# Designing a nanobody against a Dyella RidA family protein

The target is a RidA family protein from Dyella: MDTIERIQPSSLFTIPGIKAAARVGNLLFVSGQVPLGPTGELVGIGDFRMQAEQVFSNLGAALKAGDSGFDRIIKLTSFFTDIGRDLPAFREVRDRHIASEHATASSAIQVAQLFHPAAWLEVEAVALCGN

The starting nanobody, numbered sequentially along its chain, is: QVQLQESGGGLVQAGDSLRLSCAASGRTSDIYTMGWFRQAPGKEREFVAASTFKNYVADSVKGRFTISRNNAKNTVYLQMNSLKPEDTAVYYCVAAKVVRVSGVLREEDVDYWGQGTQVTVSS

A model of the two together, with the target as the first chain:
Amino acid sequence: MDTIERIQPSSLFTIPGIKAAARVGNLLFVSGQVPLGPTGELVGIGDFRMQAEQVFSNLGAALKAGDSGFDRIIKLTSFFTDIGRDLPAFREVRDRHIASEHATASSAIQVAQLFHPAAWLEVEAVALCGN
Amino acid sequence: QVQLQESGGGLVQAGDSLRLSCAASGRTSDIYTMGWFRQAPGKEREFVAASTFKNYVADSVKGRFTISRNNAKNTVYLQMNSLKPEDTAVYYCVAAKVVRVSGVLREEDVDYWGQGTQVTVSS
């Protein structure tokens, strides 16, 4: 019996048509997190590190709501609008949230544009949840 | 420290058009959003339009009002077509550092307000 639980913590801005995460069995699928604050304000315009900090804060909230954490991520997929400029700063921010003993499977990809032209980073995850 | 100067208000008849302009001066480098609110007699201020990385208009004026922006001049324009008596209000130019994904500013988002320009639409 497969049941999909749809998860939206109150601390995250609700984007119409999607949830912050979905859970089936012991797997949690976390929607791509973007640099939005809880009222839908874009954080860190022109400041990649500030955008990355907000993205990882949002990811942490979604993971927690799904009974998971940064230490339980299986695969991290990260989308950039300028990976050559921003990957070094991304790695610094990522490494403060994910300890080296919990290193994930990973993809880092440049795209033409994210959901908003001022957004420079989006990060999604698949994680273990429960127990 | 941003100054906003509106122009273009006045008295018109229903069905007419008006174009409002607002120029920003001062330290504008972190002003990402410019737009318009209005306040009709006896009513609260309401959002009309904003221009940031995209343009947004309130549902009540969609199809009649258009916002545009000249970033080189730090100037925002509100083209108001097919004016109705209910559009009668003081129109305020606004500037904000915040960018909302919805494109709609709240009053508390506004960092700078213009003095306002009266638009009166006679029936």

All structures here are computed, so every effect on binding is a prediction rather than a measurement.

## The CDR2 and CDR3 contacts

What happens when the binder takes T52E + V101F? Predicted binding is stronger. In CDR2, Thr52 has no lasting contact with the target, whereas Glu52 forms a hydrogen bond to target His116. In CDR3, Val101 rests against target Phe13, Leu36, Gly40 and Phe115. The larger Phe101 trades the packing against Gly40 for contact with Ile15, while keeping a backbone hydrogen bond to Gly40.

An aromatic ring plausibly fills this hydrophobic patch better, but the edits arrive together, so neither can take the credit alone. This mutant becomes the baseline, the design on which further edits are made.

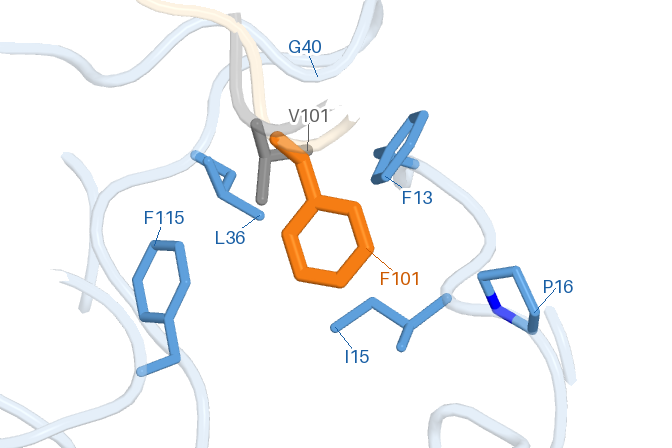
V101F is shown with the old side chain in gray, the new one in orange, and target residues including Phe13, Ile15, Leu36 and Phe115 in blue. Throughout, dashed lines are the polar contacts of just the one model drawn; only those that persist from model to model count as bonds in the text.

How does the binder respond to F101Q? Computed binding goes down sharply. The mutant has no reliable modelled placement on the target, so its contacts cannot be read. A likely cause is that the polar amide of glutamine suits the oily surroundings of Phe101 poorly: burying it means giving up hydrogen bonds to water. The baseline keeps Phe101.

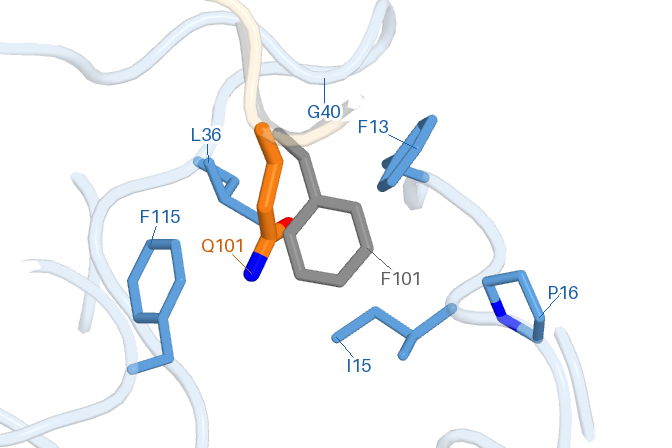
F101Q is overlaid on the earlier design's pose, beside target Phe13, Ile15, Leu36 and Phe115.

What does F53L do in CDR2? The mutant is predicted to bind more weakly, and Phe53 stays. Both side chains lie against target His116 and Pro117, so the contact partners do not explain the loss. A flat aromatic face may cover the histidine and proline rings better than a smaller, branched leucine.

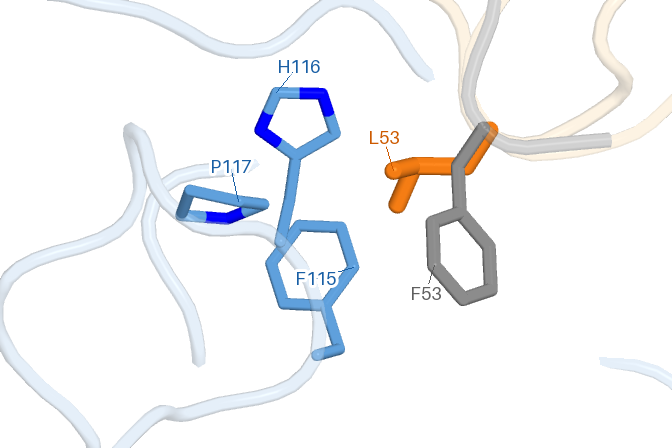
F53L appears near target Phe115, His116 and Pro117, with the old binder superimposed on the new pose.

Where does F101M lead? Predicted affinity falls, and the edit is dropped. Like Phe101, Met101 touches target Phe13, Ile15, Leu36 and Phe115 and makes the backbone hydrogen bond to Gly40. With the same partners, the difference may lie in the quality of the fit. Methionine is hydrophobic but flexible, and it has no ring to set against the target's phenylalanines.

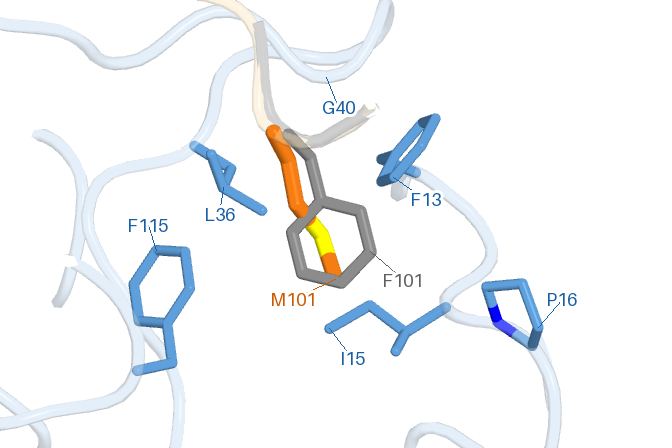
F101M is shown among target Phe13, Ile15, Leu36 and Phe115.

## CDR3 along the target loop from Thr39 to Ile45

What comes of V99T? Predicted binding is much weaker, so Val99 is retained. This binder residue pairs its backbone with that of target Leu42, and its side chain nestles against Leu42, Ile45 and His116. Thr99 keeps all of this except the Ile45 contact, while binder Arg100 gains packing against target Glu41.

Threonine has nearly the shape of valine, with a hydroxyl in place of a methyl group. That so small a change costs so much suggests that this spot needs a nonpolar surface.

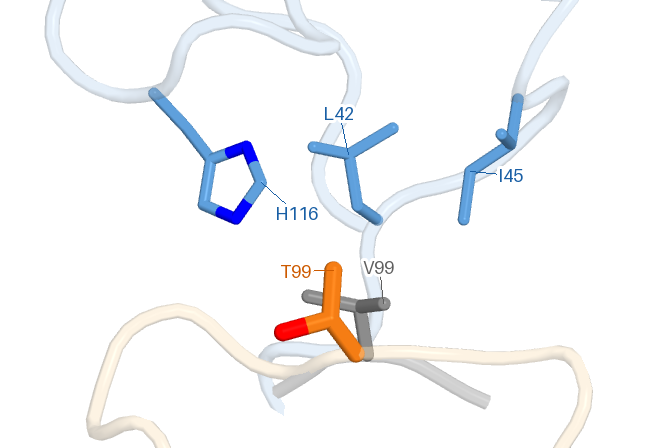
V99T is shown with target Leu42, Ile45 and His116.

How does V99F + R100Y fare? Predicted affinity falls steeply, and the baseline stands. In the baseline, Val99 sits against target Leu42, Ile45 and His116, while Arg100 hydrogen-bonds to the side chain and backbone of target Thr39 and forms a salt bridge with Glu41. The mutant's position is too uncertain to assign contacts. Phenylalanine may crowd the valine site, and tyrosine removes the positive charge, but their effects cannot be separated.

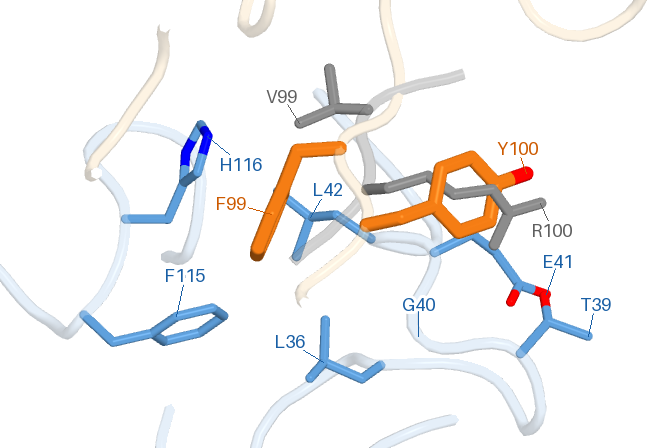
V99F + R100Y is drawn with target residues including Thr39, Glu41, Leu42 and His116.

What about R100H + F101H? This mutant is predicted to bind far more weakly and is set aside. No dependable bound arrangement emerges. Histidine is shorter than arginine and mostly uncharged at neutral pH, so it may miss target Thr39 and Glu41. It is also more polar than phenylalanine, which could matter beside target Phe13 and Leu36. Either edit, or both, may be responsible.

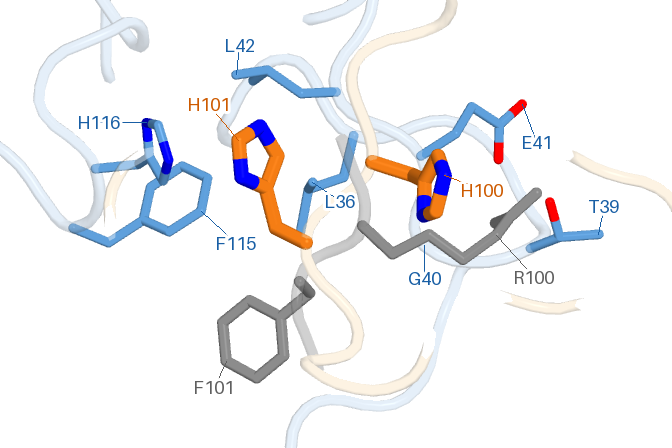
R100H + F101H is placed on the earlier design's pose near target Leu36, Thr39, Glu41 and Phe115.

And if the same positions take R100N + F101I? Computed binding goes down by a wide margin, and neither edit is kept. Again, the modelled complex is too doubtful to interpret. Asparagine can form hydrogen bonds but lacks the length and charge that Arg100 brings to target Thr39 and Glu41. Isoleucine remains hydrophobic but lacks the broad ring of Phe101. The share of each in the loss is unknown.

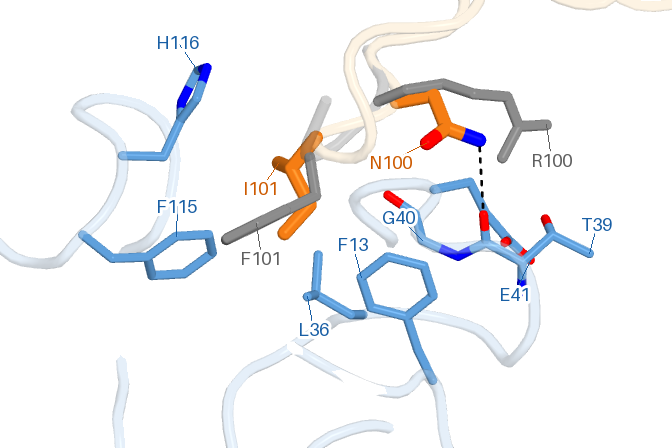
R100N + F101I is shown with target residues including Phe13, Leu36, Thr39 and Glu41.

## Around target His116, Ile45 and Thr39

What is the effect of F53W? Predicted affinity rises. Trp53 keeps the contacts of Phe53 with target His116 and Pro117 and reaches Gln113 as well, while binder Glu52 now presses against His116. Leucine, phenylalanine and tryptophan do progressively better here, which suggests that this surface favors a broad aromatic face. Trp53 joins the baseline.

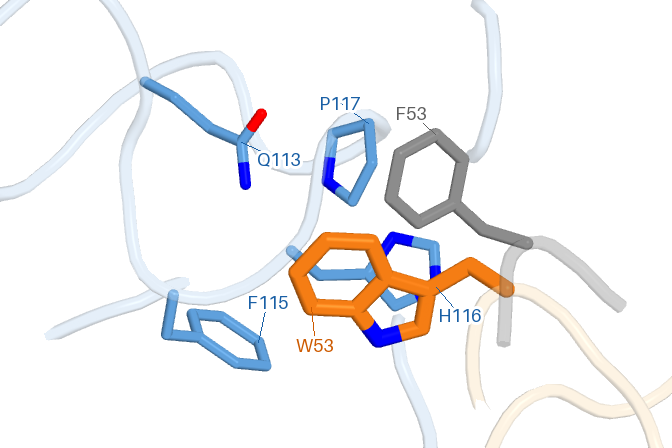
F53W is shown beside target Gln113, Phe115, His116 and Pro117.

How does Y32Q in CDR1 play out? Predicted binding is essentially unchanged, and the baseline keeps Tyr32. Tyrosine and glutamine both lean on target Ile45. The methylene groups of glutamine may supply enough surface for this contact, or the contact may contribute little.

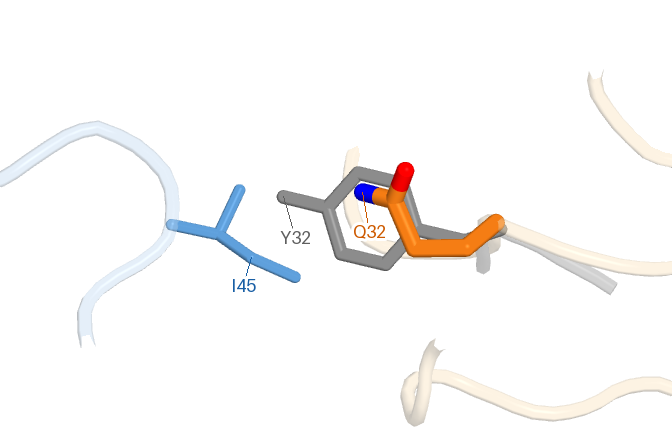
Y32Q is shown next to target Ile45.

What follows from R100P? Predicted binding is far weaker, so Arg100 remains. In the current baseline, it hydrogen-bonds to the side chain and backbone of target Thr39, although the salt bridge to Glu41 no longer appears. The mutant cannot be placed on the target with any certainty. Proline cannot donate those hydrogen bonds, and its ring restricts the backbone, which might disturb the pairing of binder Val99 and Phe101 with the target loop.

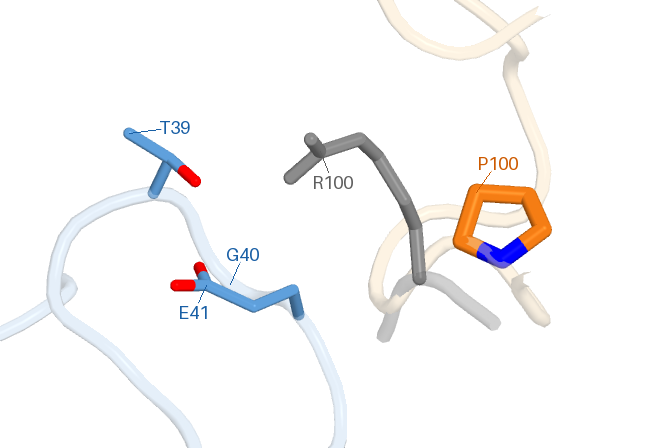
R100P is superimposed on the earlier design's pose beside target Thr39, Gly40 and Glu41.

What does V99S bring? Computed binding goes down a long way, and the edit is discarded. Ser99 keeps the backbone bond to target Leu42 and adds a hydrogen bond to His116, but it loses valine's packing against Leu42, Ile45 and His116. Binder Glu52 also loses its packing against target His116, and Trp53 loses touch with target Gln113. The new hydrogen bond apparently cannot make up for the missing nonpolar contact.

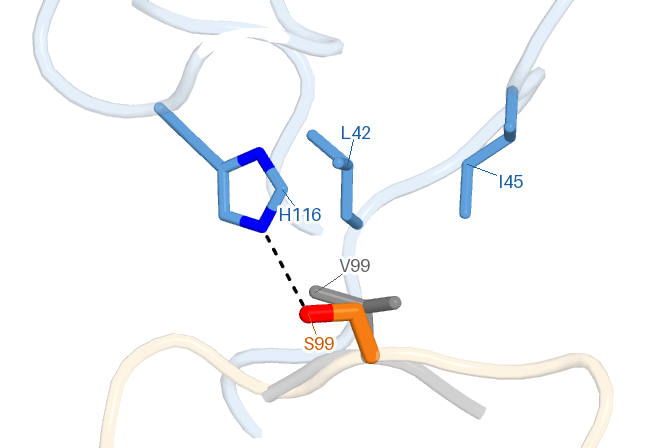
V99S is drawn with target Leu42, Ile45 and His116.

## The flanks and center of the binding loops

What happens with Y56T in CDR2? The mutant is predicted to bind more tightly and becomes the baseline. Neither Tyr56 nor Thr56 holds a persistent contact with the target, and binder Trp53 loses its contact with target Gln113, so the contacts do not explain the gain. An indirect effect on the shape of the loop is one possibility.

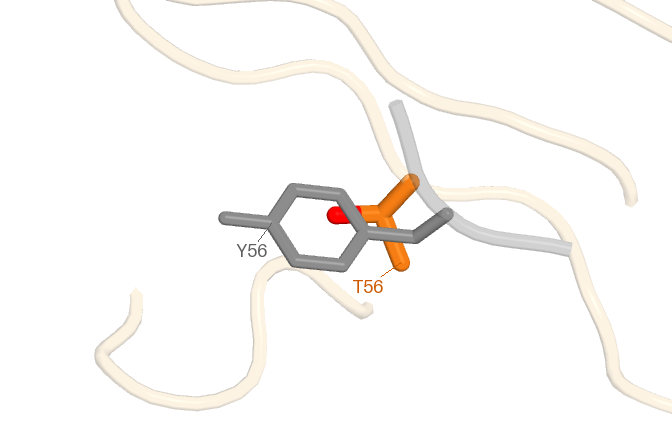
Y56T is shown with no target residue near enough to draw.

How does L105F in CDR3 turn out? Predicted affinity falls sharply, and Leu105 is kept. Neither side chain touches the target consistently, so again the contacts offer no explanation. Leucine may help support CDR3 from within the nanobody in a way that the larger ring cannot.

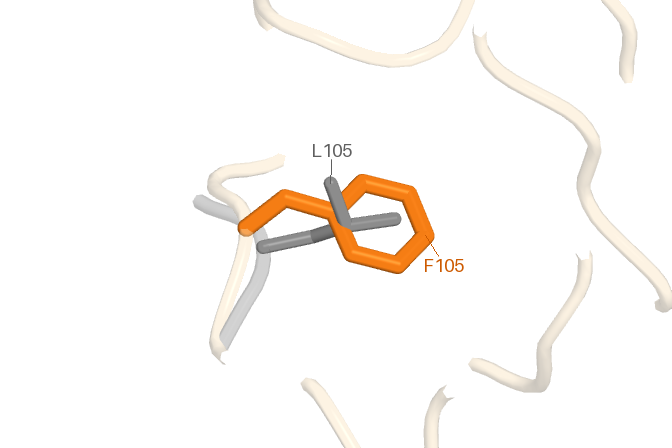
L105F is shown without target residues, as none lies close enough.

What results from V99L + R106Y? Predicted binding is much weaker, leaving the baseline as it is. Leu99 retains the backbone bond to target Leu42 and the contact with Ile45, but loses valine's packing against Leu42 and His116. Binder Arg106 only grazes target Thr39, and Tyr106 finds no stable partner. The longer leucine may fit the valine site poorly, although the edit at position 106 could also cause the loss.

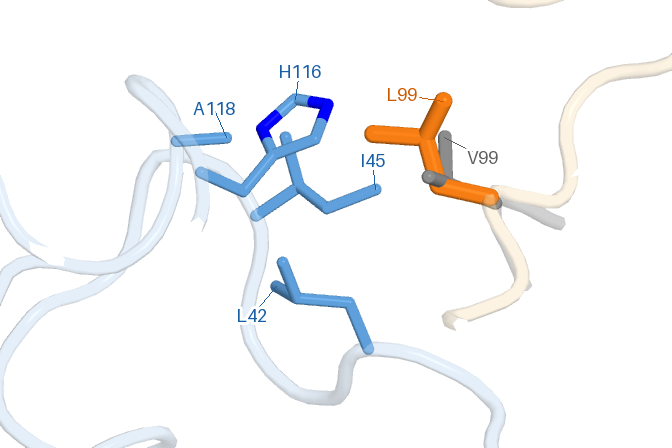
V99L is shown with target Leu42, Ile45, His116 and Ala118.

## What this target wants from a binder

The best design overall carries T52E + F53W + Y56T + V101F. It is predicted to bind far more tightly than the starting nanobody, with moderate confidence in its modelled interface.

Its sequence is: QVQLQESGGGLVQAGDSLRLSCAASGRTSDIYTMGWFRQAPGKEREFVAASEWKNTVADSVKGRFTISRNNAKNTVYLQMNSLKPEDTAVYYCVAAKVVRFSGVLREEDVDYWGQGTQVTVSS

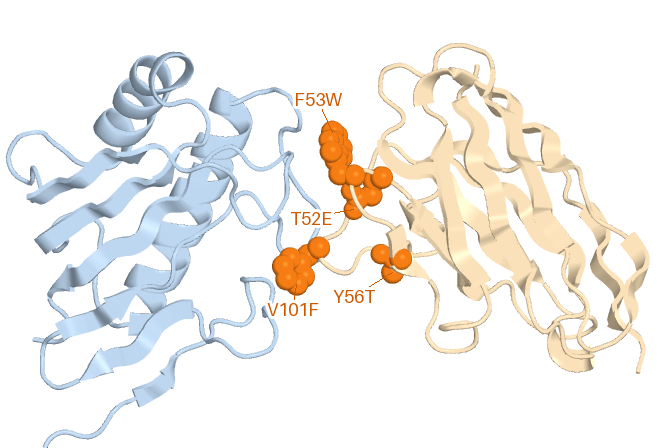
The whole final complex is shown with the target in pale blue, the binder in pale orange, and the side chains that differ from the start as orange spheres.

The predictions favor a CDR3 that pairs its backbone with target Gly40 and Leu42, with binder positions 99 to 101 carrying much of the interface. They favor a compact, nonpolar valine at 99, against target Leu42, Ile45 and His116. At 100 they favor arginine, a long hydrogen-bond donor that reaches target Thr39. At 101 they favor phenylalanine, set among target Phe13, Ile15, Leu36 and Phe115.

In CDR2, the predictions favor a large aromatic side chain at 53, over target His116 and Pro117. Binder Glu52 supplies a hydrogen bond to His116, though its separate value is untested. Thr56 is preferred to tyrosine for reasons the contacts do not reveal, while position 32 in CDR1 accepts tyrosine or glutamine.

The predictions argue against polar side chains at 99 or 101, proline at 100, and giving up the aromatic ring at 53 or 101. Larger residues at 99 also look risky, although they are tried only alongside other edits. Positions without steady target contacts deserve care too, since phenylalanine in place of Leu105 greatly weakens predicted binding.